The target is vitellogenin-1 (vit-1), a yolk protein precursor from Caenorhabditis elegans; the sequence here may represent a single domain. Its site spans strands and loops that mix hydrophobic and charged side chains.

Target sequence: SVCKVQKNQIRTFDDVLYNTPLTTCYSLIAKDCSEEPTFAVLSKKTEKNSEEMIIKVIRGEQEIVAQLQNEEIRVKVDGKKILSEDYSAHQIERLGESDIVIELPEGEVRFDGYTIKTQLPSYSRKNQLCGLCGNNDDESTNEFYTSDNTETKDIEEFHRSYLLKNEECE

Starting antibody Fv: VH: EVQLVQSGAEVKKPGSSVKVSCKASGGTFSSYAISWVRQAPGQGLEWMGVIIPIFGKANYAQKFQGRVTITADESTSTAYMELSSLRSEDTAVYYCARGPSYRTTFDYWGQGTLVTVSS VL: NFMLTQPHSVSESPGKTVTISCTRSSGSIADNYVQWYQQRPGSAPTTVIYEDYQRPSGVPDRFSGSIDSSSNSASLTISGLKTEDEADYYCQSYDSSRHYWVFGGGTKLTVL

Binder residues are marked HC (heavy chain) or LC (light chain), with numbering running sequentially along each chain. Every structure and effect on binding here is computed, not measured. Each candidate is made from the incumbent, the best design so far, and compared with it.

The starting design has no reliable pose, so its contacts are unknown. Would you keep or drop a candidate with HC N59S, R103N and T104L plus LC Y94N? Either way, predicted binding is equally poor. No pose emerges to interpret, and the start remains the incumbent.

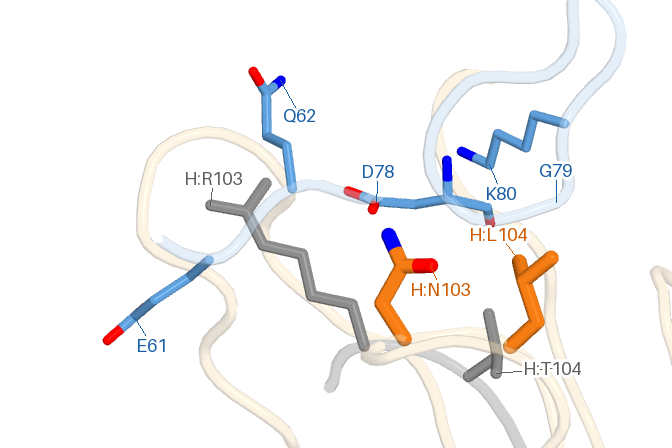
HC T104L and R103N are shown with target E61, Q62 and D78, old side chains in gray, new in orange and target residues in blue. Here and below, any dashes link polar atoms that lie close in one sampled model; the text follows the consensus of the predictions, so the two can differ.

What consequence do HC G27H, I54L, Y102D and R103Y, spread over all three heavy-chain binding loops, have for binding? None is predicted. The placement stays uncertain, and these mutations are set aside.

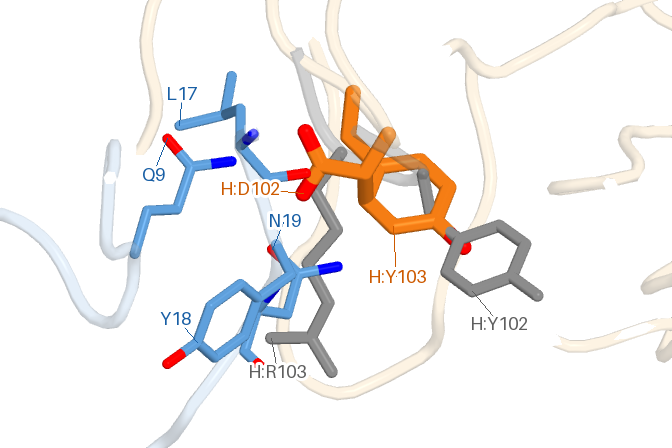
HC Y102D and R103Y appear with target L17, Y18 and N19, the old binder overlaid on the new pose.

What is the net effect of HC P100R and T104S with LC D31S, Y33F and R98N? A large predicted gain, making this the incumbent. In a now credible pose, HC R100 lies against target E63 and G79, and HC S104 against target D78. LC F33 grazes target K80, while the other changed residues make no lasting contact. Arginine in CDR-H3 plausibly suits this acidic patch, though no single mutation can take the credit.

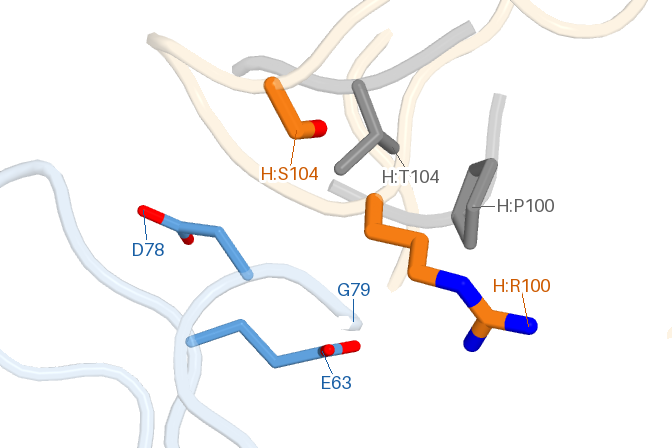
HC P100R and T104S appear with target E63, D78 and G79.

Between those CDR-H3 positions, HC S101 touches target Q62 and hydrogen-bonds to D78 and the E61 backbone. Do you estimate that HC R100P, S101K and S104Y strengthen, weaken or preserve binding? They greatly weaken it, by the computed estimate, and the pose becomes unreliable. Losing arginine or enlarging the serines could be responsible.

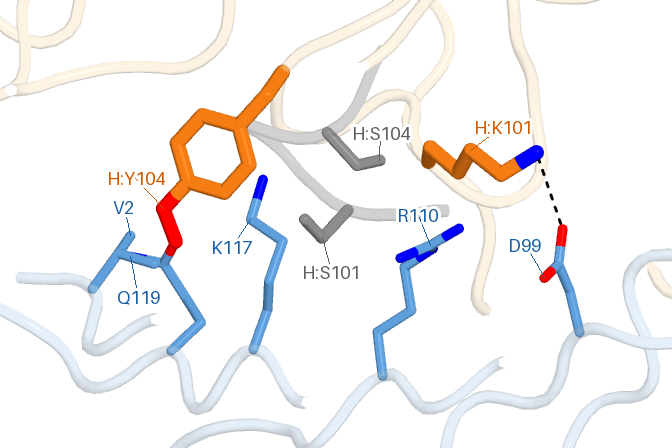
HC S101K and S104Y appear with target D99, R110 and K117, the old binder overlaid on the new pose.

HC G99D, R100K and S104G replace a glycine without steady contacts and the residues meeting target E63, G79 and D78. Is binding stronger or weaker? Far weaker, in the prediction, with no dependable pose. Lysine preserves the positive charge, so that alone seems insufficient in this combination.

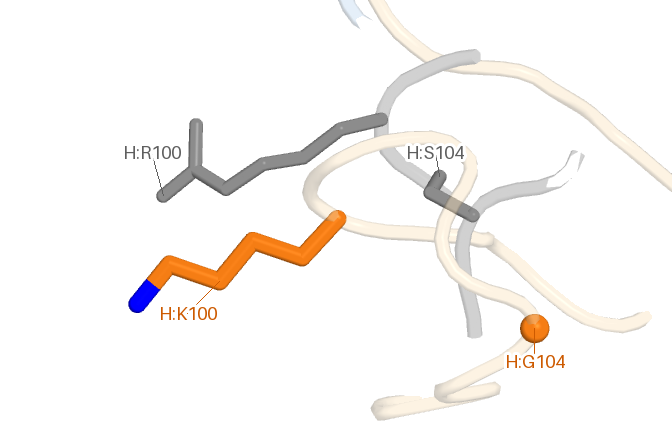
HC R100K and S104G appear with the old binder overlaid on the new pose and no target residue close enough to draw.

In CDR-H1, HC S31 hydrogen-bonds to target K56, while HC A33 has no stable partner. What impact do HC S31T and A33V have? Predicted binding strength increases, and both carry forward. HC T31 keeps the bond and also rests against target L42, K56 and I58; HC V33 remains unengaged. Threonine's extra methyl may improve packing, but the mutations come together and nearby contacts also shift.

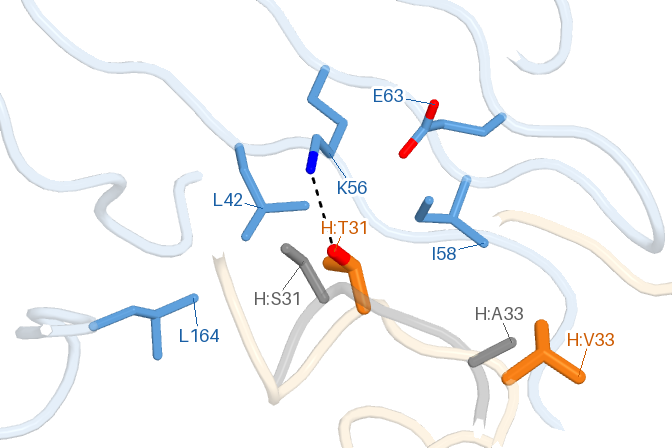
HC S31T and A33V appear with target L42, K56 and I58.

HC S101 now touches and hydrogen-bonds to target D78. Would you keep or drop HC S101N? Drop it; predicted binding suffers badly. Asparagine meets target D78 and G79 without that bond, suggesting that the shorter serine fits this spot better.

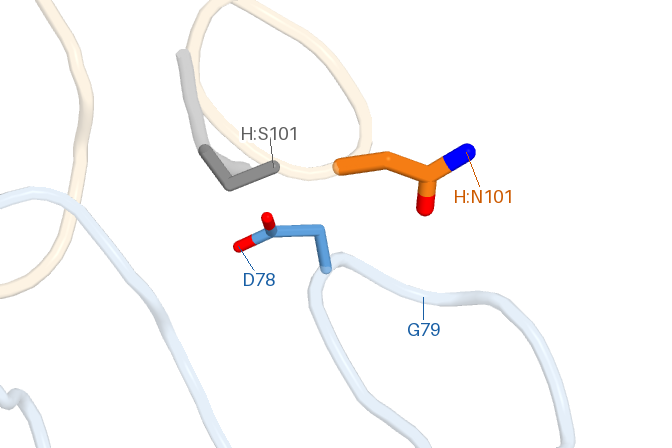
HC S101N appears with target D78 and G79, the old binder overlaid on the new pose.

HC S30 touches target L164, HC T31 meets target L42, K56 and I58, and HC S101 bonds to target D78. What consequence do HC S30F, T31E and S101Y have? Modelled binding becomes far weaker, and no trustworthy pose remains. Larger side chains at these close contacts may crowd the interface.

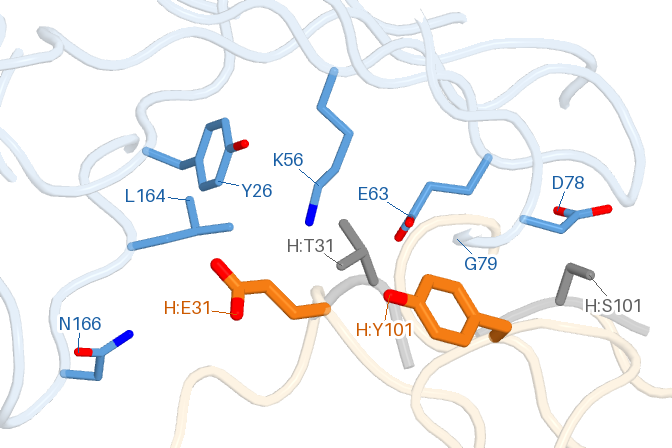
HC S101Y and T31E appear with target K56, E63 and D78.

HC T28 lies against target Y26 and L164, whereas HC I52 and LC F33 lack steady contacts. What is the net effect of HC T28Y and I52R with LC F33Y? A predicted gain, and a new incumbent. HC Y28 covers target Y26, L164 and N166 and hydrogen-bonds to the Y26 backbone. In CDR-H2, HC R52 touches target I58 and bonds to the E61 backbone, while LC Y33 brushes target K80. Either backbone bond could contribute.

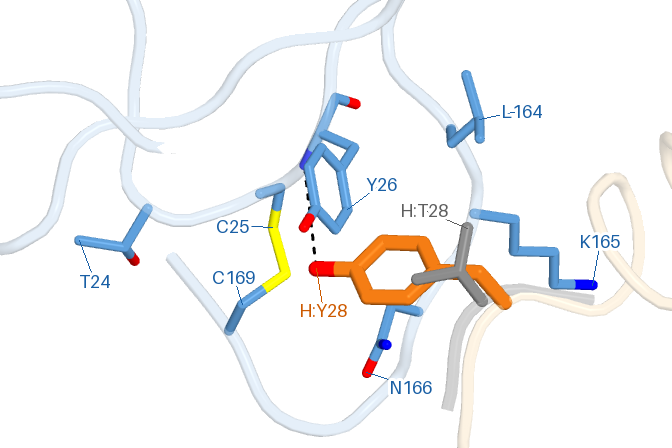
HC T28Y appears with target Y26, L164 and N166.

HC G99 and LC N98 have no regular partners, and HC S101 still bonds to target D78. What is your estimate for HC G99S and S101N with LC N98L? They weaken binding, by the computed estimate. Of the new residues, only HC N101 engages, bonding to target D78 and the E61 backbone. Bonds elsewhere disappear, including HC Y102 to target E61 and HC T31 to target K56, perhaps outweighing the local gain.

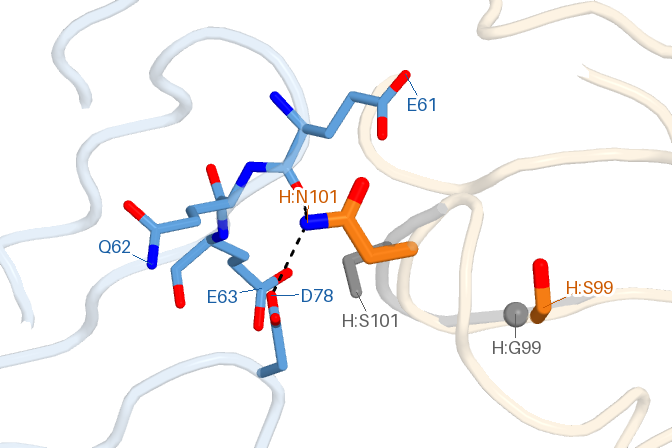
HC S101N and G99S appear with target E61, Q62 and D78.

HC R100 now only skims target E63, D78 and G79. Which word fits binding after HC R100E, stronger or weaker? Weaker, as modelled. Glutamate puts a negative charge beside target E63, making repulsion a likely cause. Even a light contact can be sensitive to charge.

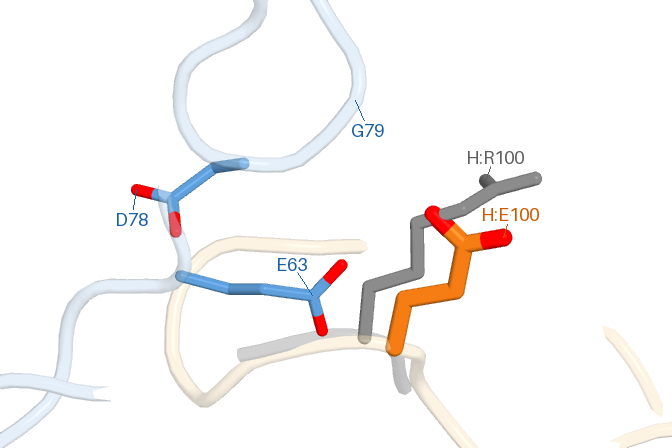
HC R100E appears with target E63, D78 and G79.

The backbones of HC G26 and G27 bond to target E167 and N166 respectively, and HC Y28 covers target Y26, L164 and N166. What impact do HC G26R, G27Q and Y28D have? Predicted binding strength increases slightly, and this candidate becomes the incumbent. Both of those bonds survive, HC R26 adds a salt bridge to target E168, and HC D28 touches target Y26 and bonds to N166. Charge pairing with this acidic loop may supply the edge.

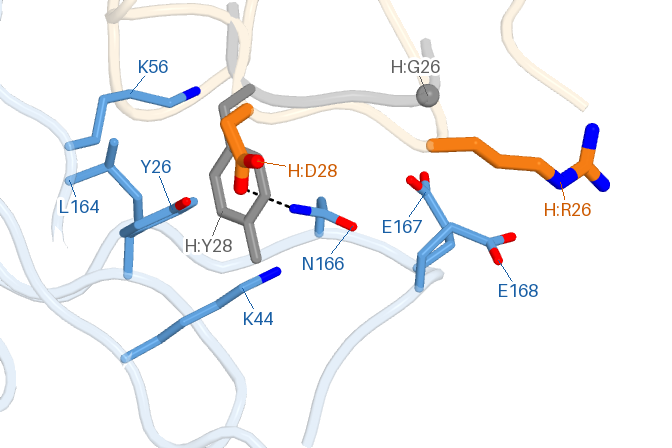
HC Y28D and G26R appear with target Y26, N166, E167 and E168.

Here HC R100 forms a salt bridge with target E63 and touches D78, but also approaches the positive K56. Would you keep or drop HC R100N? Drop it; predicted binding suffers. Asparagine scarcely reaches target E63, D78 and G79, probably lacking the length and charge to replace arginine.

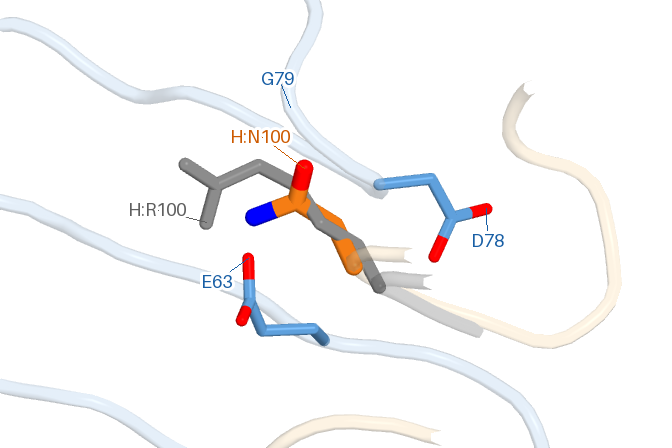
HC R100N appears with target E63, D78 and G79.

What consequence does HC R26G have, removing the side chain that lies along target E167 and pairs with E168? Predicted binding becomes weaker. Glycine only grazes target N166 and E168, and the neighboring bonds to N166 vanish. This lone reversal supports a contribution from arginine, likely through its salt bridge.

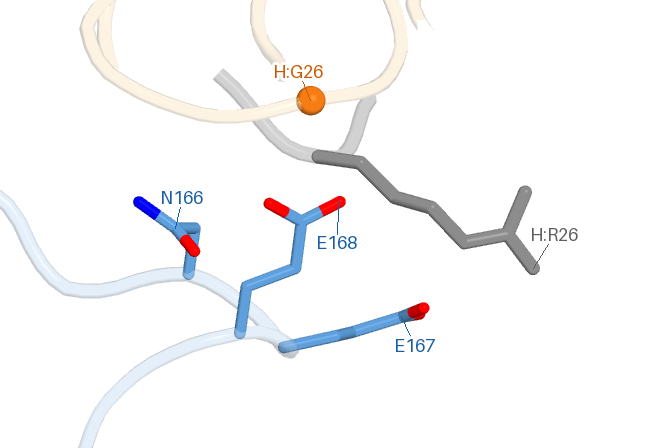
HC R26G appears with target N166, E167 and E168.

What is the net effect of HC S101N on this incumbent, where serine again bonds to target D78? A predicted loss. Asparagine keeps that bond and adds another to the target E61 backbone, while HC R52 loses its own there. The larger side chain may gain contacts at its neighbors' expense.

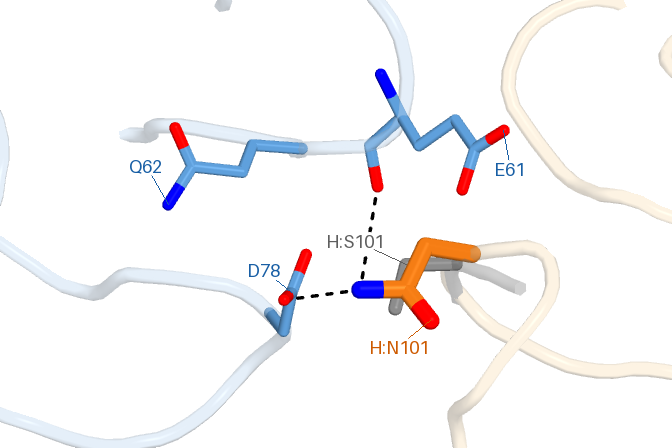
HC S101N appears with target E61, Q62 and D78.

HC T31L, R100E and S101N replace the polar partners of target K56, E63 and D78 respectively. Would you expect them to strengthen, weaken or preserve binding? They weaken it, by this prediction. HC L31 meets target Y26, L42 and L164 but loses the K56 bond, HC E100 hardly reaches target E63, and HC N101 touches target D78 without bonding. Any hydrophobic gain apparently fails to offset two mutations that are each unfavorable alone.

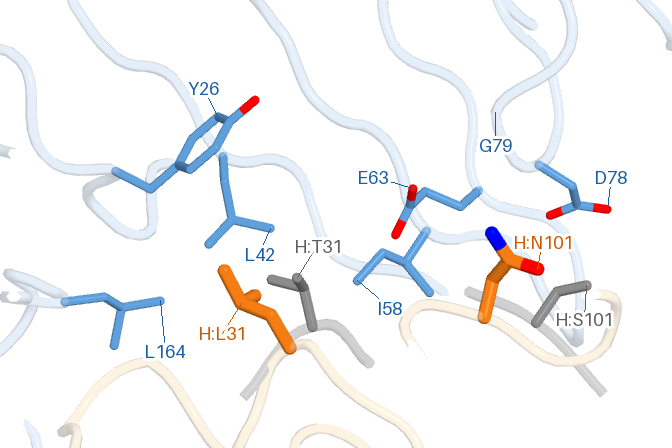
HC T31L and S101N appear with target Y26, L42, D78 and L164.

HC D28 touches target Y26 and bonds to N166. Is binding stronger or weaker with HC D28Y? Neither; it is predicted to be about equal, so the incumbent stays. Tyrosine spreads over target C25, Y26, L164, N166 and C169, perhaps trading hydrogen bonding for packing of similar worth.

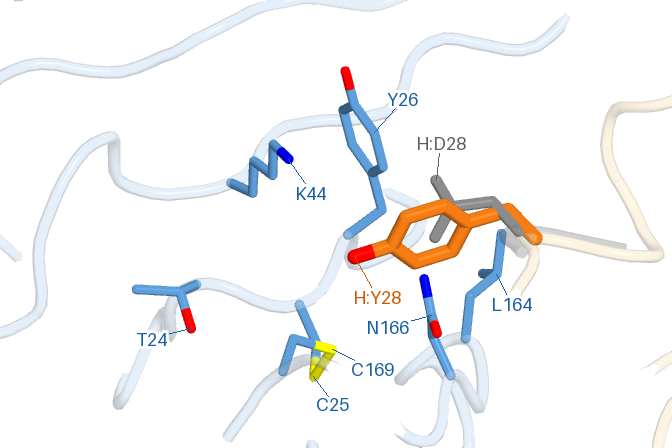
HC D28Y appears with target C25, Y26, L164, N166 and C169.

The best design therefore carries HC G26R, G27Q, T28D, S31T, A33V, I52R, P100R and T104S, with LC D31S and R98N. It has a confidently modelled interface and is predicted to bind far better than the start.

Final sequence: VH: EVQLVQSGAEVKKPGSSVKVSCKASRQDFSTYVISWVRQAPGQGLEWMGVIRPIFGKANYAQKFQGRVTITADESTSTAYMELSSLRSEDTAVYYCARGRSYRSTFDYWGQGTLVTVSS VL: NFMLTQPHSVSESPGKTVTISCTRSSGSIASNYVQWYQQRPGSAPTTVIYEDYQRPSGVPDRFSGSIDSSSNSASLTISGLKTEDEADYYCQSYDSSNHYWVFGGGTKLTVL

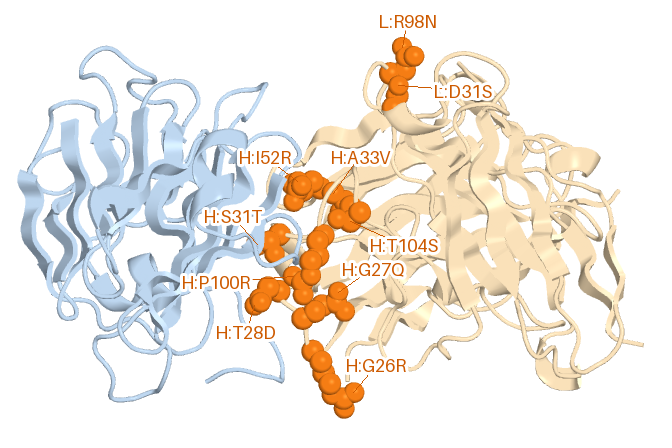
The whole complex shows the target in pale blue and the binder in pale orange, with side chains changed from the start as orange spheres.

The predictions favor a binder that meets this target's acidic patches with arginine, at HC 100 for target E63 and HC 26 for target E168, and offers a small serine at HC 101 to target D78. Single mutations support each of these choices. Threonine at HC 31, against target L42 and K56, and arginine at HC 52, against target I58 and E61, are supported only in combinations. HC 28 accepts aspartate or tyrosine.

Untouched in the best design, HC I54 and F55 cover hydrophobic target residues including F39, L42 and I58, LC E51 pairs with target K80, and LC Y94 and H99 hydrogen-bond to target E61; none is tested alone. The predictions advise against acidic or short side chains at HC 100, glycine at HC 26, and enlarging HC 101, even when the replacement makes more contacts.